The target is an SprT-like domain-containing protein from Bacteroidota: MMIEFENIRSVKFQDLICDVMEFGRKKLFPRHKHVYINIIAMRNKGVYGDCMYEDDRDFTIRFDTTLSQKEIVTTLLHELVHVKQYLYKEEMDYDLPYEKRPHEIEALVKEKQLTEAYYGQT

The starting binder is a nanobody: DVQLQESGGGLVQAGGSLRLSCAASGSILRFFSIGWWRQAPGKEREFVARIVLQSTIVLADSVKGRFTISIDSAENTLALQMNRLKPEDTAVYYCFASVGGEYWGQGTQVTVSS

The site combines target strands (Met1 to Phe5, and Tyr36) with a helical face running from Val11 to Glu22. The nanobody's CDR2 loop pairs backbone to backbone with the first strand and reaches across the helix, with help from CDR1 and the framework. Numbering is sequential along each chain and follows no antibody scheme.

All structures and outcomes here are computed, and none is measured. Each design is compared with the reference, the best design so far, beginning with the starting nanobody.

Problem: In CDR2, binder Arg50 packs against and hydrogen-bonds to target Gln14 and forms a salt bridge with target Asp15. What does Arg50→Pro do?

Solution: The design is predicted to bind far worse, and no reliable complex emerges. Proline offers neither charge nor a hydrogen-bond donor, which probably costs both polar links.

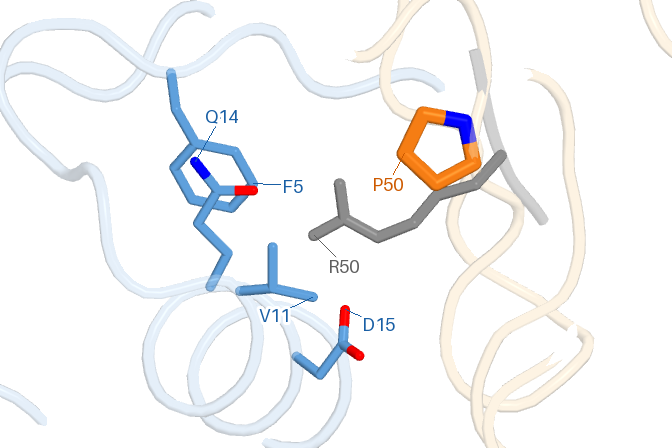
Arg50→Pro overlaid on the reference pose, with the old side chain gray, the new one orange, and target Phe5, Val11, Gln14 and Asp15 blue. These views use one predicted model apiece and draw its polar contacts as dashes; the description keeps to bonds found in a majority of the models.

Problem: Binder Ile57 makes backbone hydrogen bonds with target Met1 and Met1's near neighbor Ile3, and rests against target Met2. How does Ile57→Met fare?

Solution: It comes out about level in the prediction. The same contacts persist, plausibly because backbone pairing depends little on this side chain. Isoleucine stays.

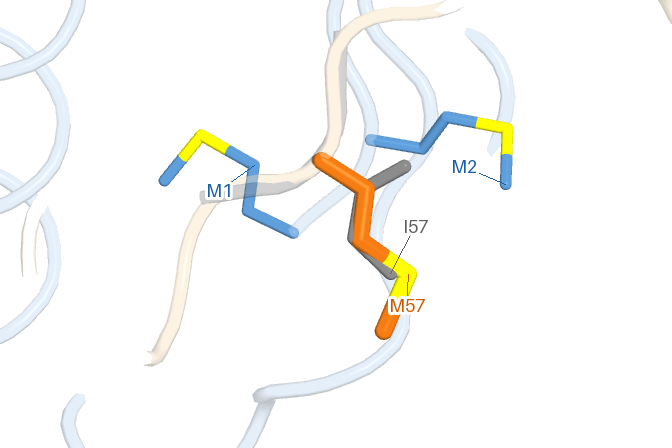
Ile57→Met beside target Met1 and Met2.

Problem: What happens when Arg50→His replaces the binder's link to target Gln14 and Asp15?

Solution: Predicted binding is far worse, and the nanobody's placement becomes uncertain. Histidine is shorter and mostly neutral, so it likely cannot maintain the salt bridge.

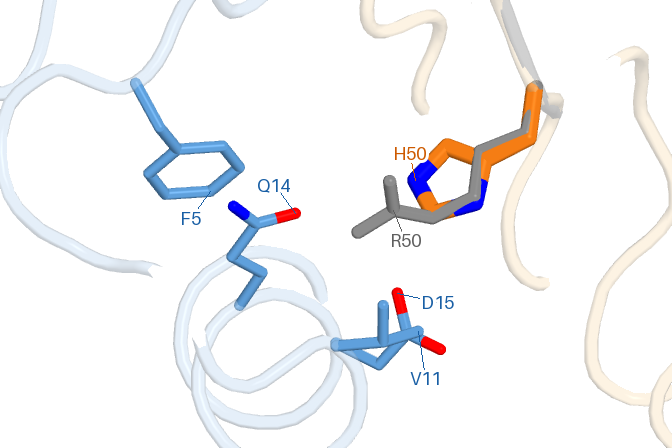
Arg50→His overlaid on the reference pose, near target Gln14 and Asp15.

Problem: Binder Thr56, in CDR2, sits against target Ile3 and Cys18. What follows from Thr56→Tyr?

Solution: This design falls far behind in the prediction and has no dependable binding mode. The ring may be too large for the space between strand and helix.

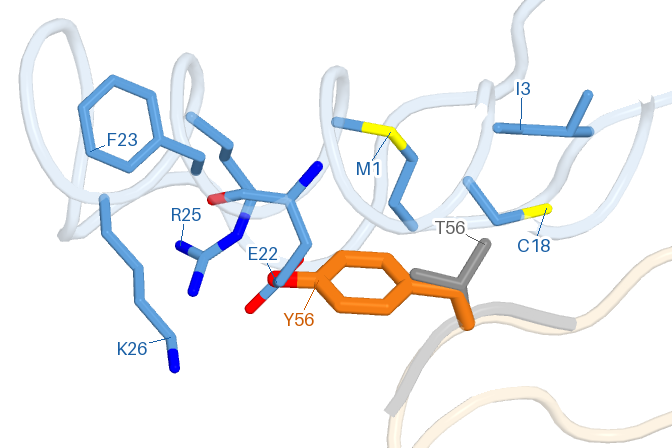
Thr56→Tyr overlaid on the reference pose, near target Ile3, Cys18 and Glu22.

Problem: Arg50→Tyr puts an aromatic ring where the binder meets target Gln14 and Asp15. What is the effect?

Solution: It is predicted to bind far worse, with no convincing docked arrangement. Tyrosine can donate a hydrogen bond, but the positive charge is probably missed.

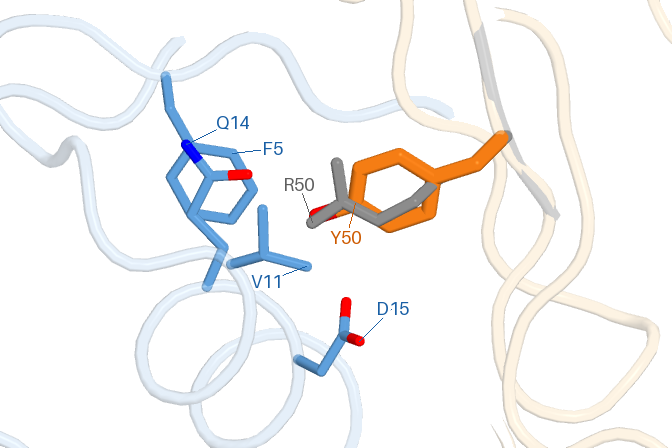
Arg50→Tyr overlaid on the reference pose, near target Gln14 and Asp15.

Problem: Binder Ser55, in CDR2, only grazes target Met1 and Glu22. What does Ser55→Ala change?

Solution: The prediction hardly moves, and serine stays. Alanine rests against target Glu22, suggesting that the hydroxyl contributes little in this reference.

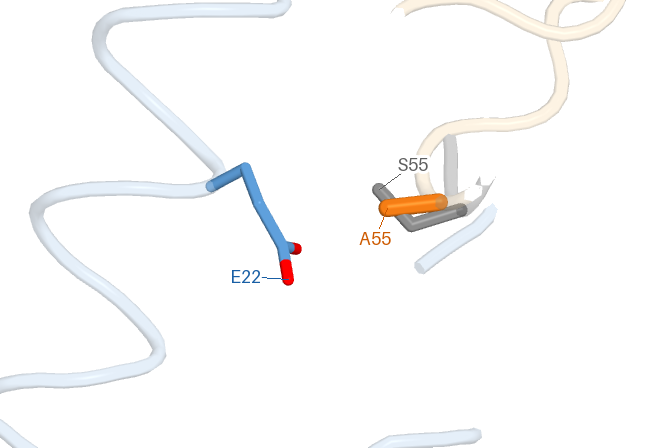
Ser55→Ala beside target Glu22.

Problem: In CDR1, binder Phe32 lies against target Asp15. How does Phe32→Leu compare?

Solution: It is predicted to bind better and becomes the reference. Leucine makes no consistent target contact, but neighboring binder Ser33 gains a hydrogen bond to target Asp15. Removing the ring may let a polar partner reach that carboxylate.

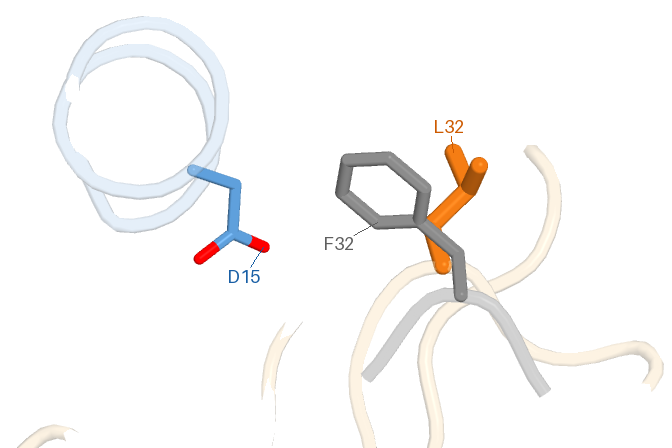
Phe32→Leu near target Asp15.

Problem: With Leu32 in place, binder Arg50 still bonds to target Gln14 and Asp15. What does Arg50→His do now?

Solution: Again it comes out far behind in the prediction, without a trustworthy pose. The CDR1 mutation apparently does not compensate for losing arginine.

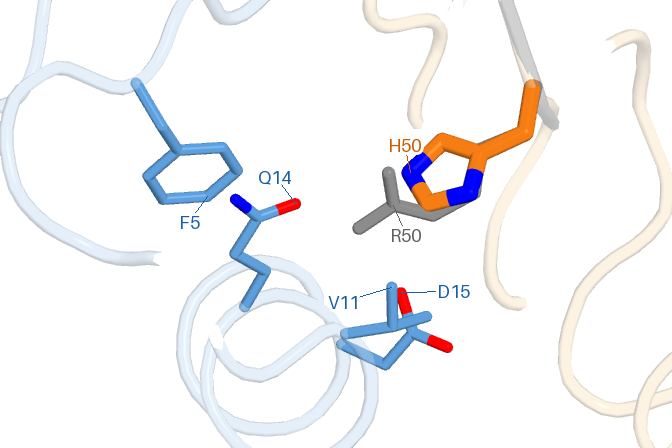
Arg50→His overlaid on the reference pose, with target Phe5, Val11, Gln14 and Asp15.

Problem: Arg50→Asn offers an amide to arginine's partners, target Gln14 and Asp15. How does it fare?

Solution: Predicted binding is far worse, and the complex is poorly defined. Given the other replacements here, arginine's combined reach and charge seem to matter.

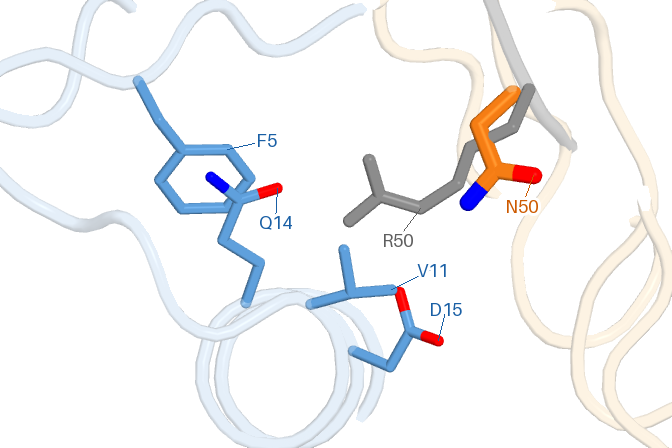
Arg50→Asn overlaid on the reference pose, near target Gln14 and Asp15.

Problem: Binder Val58, in CDR2, touches target Phe5. What comes of Val58→Leu?

Solution: The prediction is about even, so valine stays. Leucine also reaches target Cys18, and binder Leu32 and Phe96 gain contacts with the helix. However, binder Leu59 and Asp61 lose contacts with the target strand, perhaps cancelling the gains.

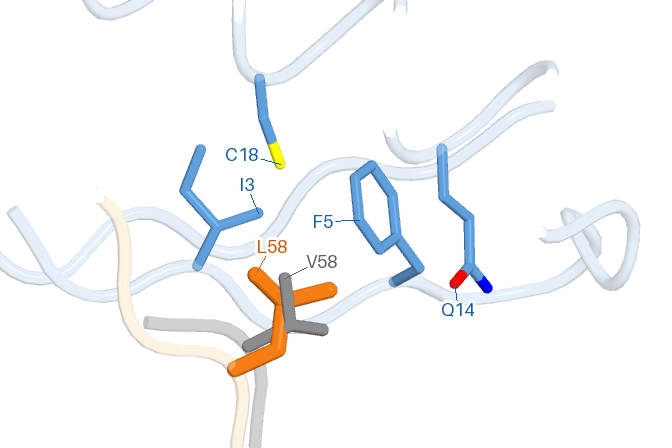
Val58→Leu among target Ile3, Phe5, Gln14 and Cys18.

Problem: Binder Leu59, in CDR2, shares a backbone hydrogen bond with target Ile3. What does Leu59→Asp do?

Solution: The design is predicted to bind far worse and cannot be placed reliably. One possible cause is repulsion, since target Glu4 and binder Asp61 already put negative charge nearby.

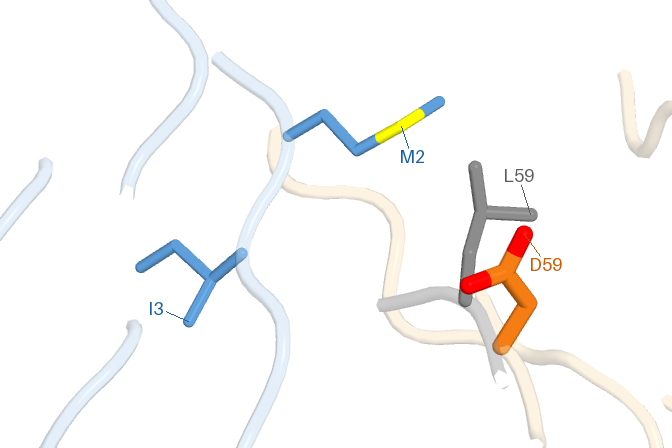
Leu59→Asp near target Met2 and Ile3.

Problem: How does Leu59→His fare at the same backbone link to target Ile3?

Solution: It too lands far behind in the prediction, with an uncertain pose. Histidine is not acidic, and the contacts do not explain this loss.

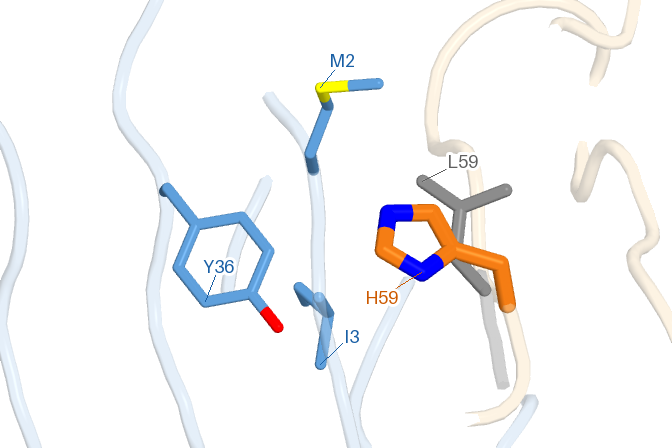
Leu59→His near target Met2, Ile3 and Tyr36.

Problem: Thr56→Val swaps a hydroxyl for a methyl where the binder touches target Ile3 and Cys18. What results?

Solution: The design comes out ahead in the prediction, and Val56 joins Leu32 in the reference. Valine keeps both contacts and adds target Glu22, although binder Ser33 loses its hydrogen bond. A nonpolar group of threonine's size probably suits the hydrophobic neighbors better.

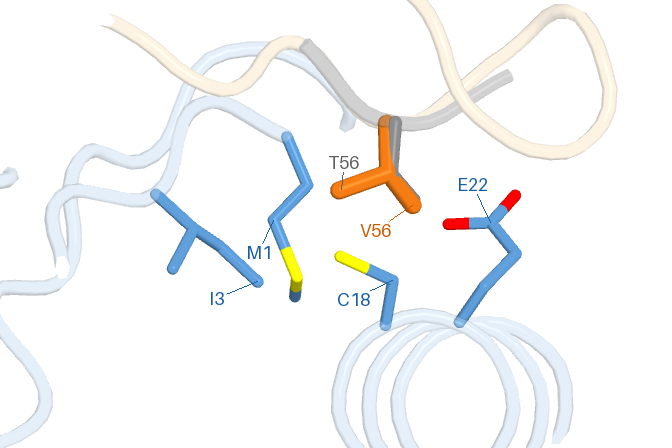
Thr56→Val among target Met1, Ile3, Cys18 and Glu22.

Problem: What happens when Val58→Ile adds a carbon to the binder side chain resting on target Phe5?

Solution: It is predicted to bind worse. Isoleucine adds target Cys18 and the framework gains contacts, but binder Val56 leaves target Glu22 and binder Leu59 loses its backbone bond. Since leucine is tolerated, isoleucine's branching may be the difficulty.

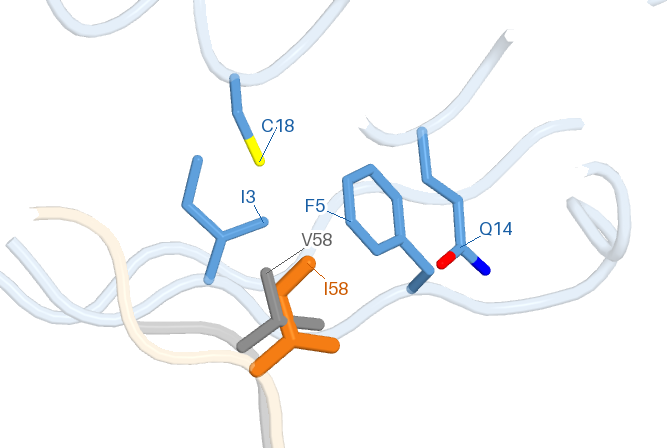
Val58→Ile among target Ile3, Phe5, Gln14 and Cys18.

Problem: Leu59→Arg brings a positive charge to the binder position paired with target Ile3. How does it compare?

Solution: Predicted binding is essentially unchanged, and leucine stays. Arginine keeps the backbone bond, touches target Met2 and forms a salt bridge with target Glu4, while binder Ser33 regains its hydrogen bond. The cost of removing water from the charges may offset these gains.

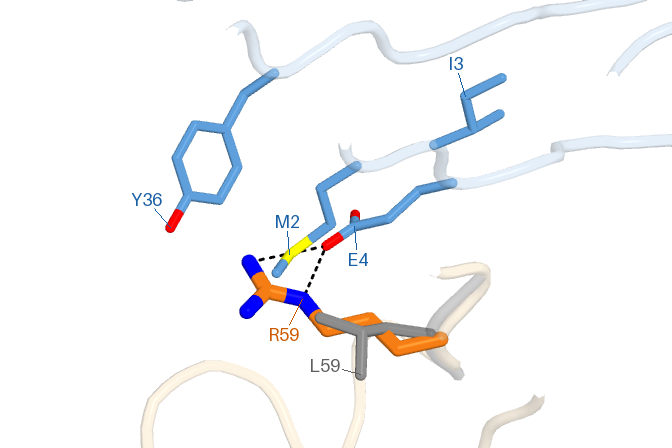
Leu59→Arg with target Met2, Ile3, Glu4 and Tyr36.

Problem: Val58→Tyr places a ring at the binder's contact with target Phe5. What is the outcome?

Solution: The prediction puts it far behind, with no well-defined complex. Tyrosine is probably too bulky to fit between strand and helix.

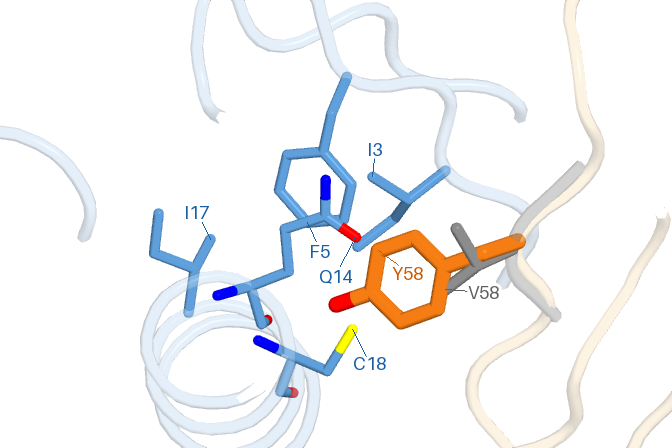
Val58→Tyr overlaid on the reference pose, among target Ile3, Phe5, Gln14, Ile17 and Cys18.

Problem: Binder Leu53, in CDR2, leans on target Asp19. What does Leu53→Ser do?

Solution: This design is predicted to bind far better and becomes the reference. Serine hydrogen-bonds to target Asp19 and touches target Glu22, so a small hydroxyl seems to suit this acidic patch better than a hydrocarbon. Binder Ser33 regains its bond to target Asp15, binder Leu32 meets target Asp19, and binder Lys64 meets target Glu4, although binder Leu59 loses its backbone bond.

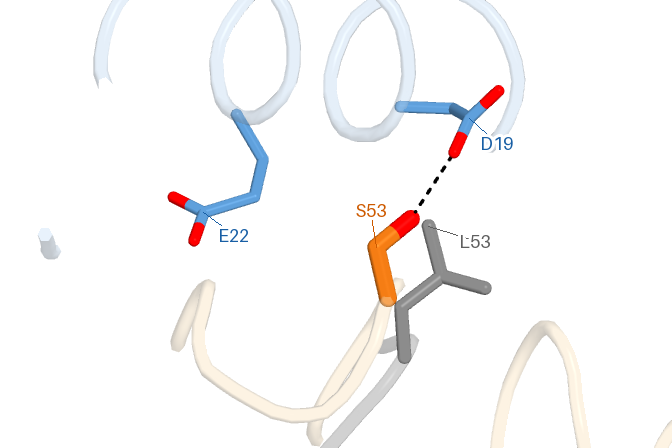
Leu53→Ser beside target Asp19 and Glu22.

Problem: Binder Val56 contacts target Ile3, Cys18 and Glu22. How does Val56→Met fare?

Solution: It comes out far behind in the prediction. Methionine keeps those contacts and adds target Met1, and binder Leu59, Asp61 and Lys64 gain interactions. Yet binder Ser33 and Ser53 lose their hydrogen bonds to the helix, and binder Leu32 its contact. The longer side chain may push the loops off the acidic face.

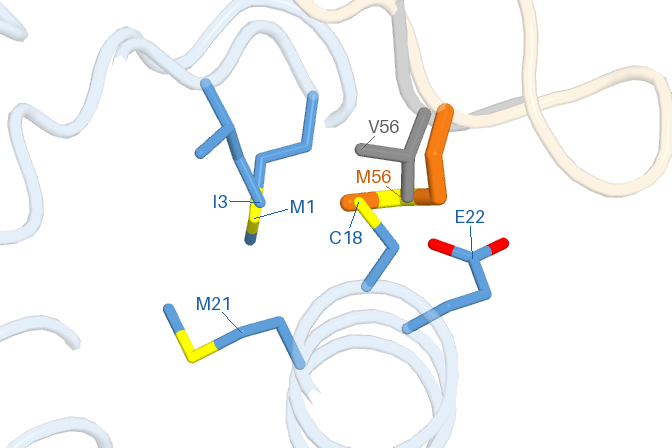
Val56→Met among target Met1, Ile3, Cys18, Met21 and Glu22.

Problem: Binder Ser53 hydrogen-bonds to target Asp19 and touches target Glu22. What follows from Ser53→Arg?

Solution: Predicted binding is worse, so serine stays. Arginine forms a salt bridge with target Asp19 and binder Ser55 meets target Glu22, but the original serine's contacts disappear and binder Leu32 leaves target Asp19. Charge pairing apparently does not replace a compact fit.

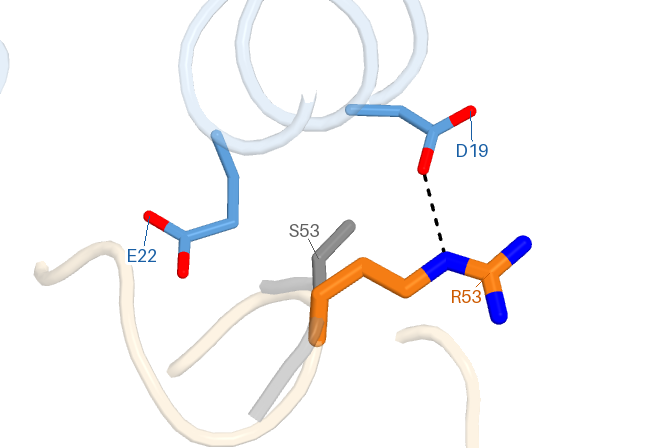
Ser53→Arg beside target Asp19 and Glu22.

The best design overall carries the mutations Phe32→Leu, Leu53→Ser and Thr56→Val, and is predicted to bind far better than the start, with a confidently modelled interface: DVQLQESGGGLVQAGGSLRLSCAASGSILRFLSIGWWRQAPGKEREFVARIVSQSVIVLADSVKGRFTISIDSAENTLALQMNRLKPEDTAVYYCFASVGGEYWGQGTQVTVSS

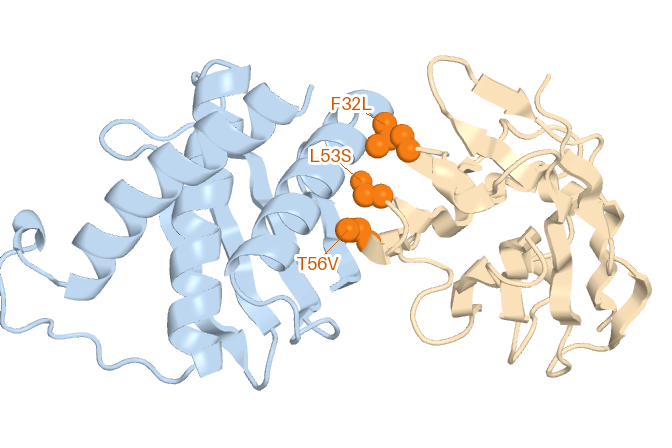
The final complex, with the target pale blue, the binder pale orange, and binder Leu32, Ser53 and Val56 as orange spheres.

Along the target's acidic helix, the predictions favor well-placed polar partners. Binder Arg50 holds target Gln14 and Asp15, while binder Ser33, Ser53 and Ser55 hydrogen-bond to target Asp15, Asp19 and Glu22, respectively. Leucine is preferred to phenylalanine at binder position 32.

Between helix and strand, they favor compact nonpolar side chains: binder Val52 and Val56 against target Cys18, and binder Val58 against target Phe5. Binder position 57 supplies backbone pairing with either isoleucine or methionine. Framework Trp37 and Lys64 flank the interface, the first at target Val11 and the second at target Glu4 and Tyr36.

In the binder, the predictions argue against replacing Arg50, and against leucine or arginine at 53, large side chains at 56, isoleucine or tyrosine at 58, and aspartate or histidine at 59. On this surface, matching size and polarity appears to count for more than adding contacts.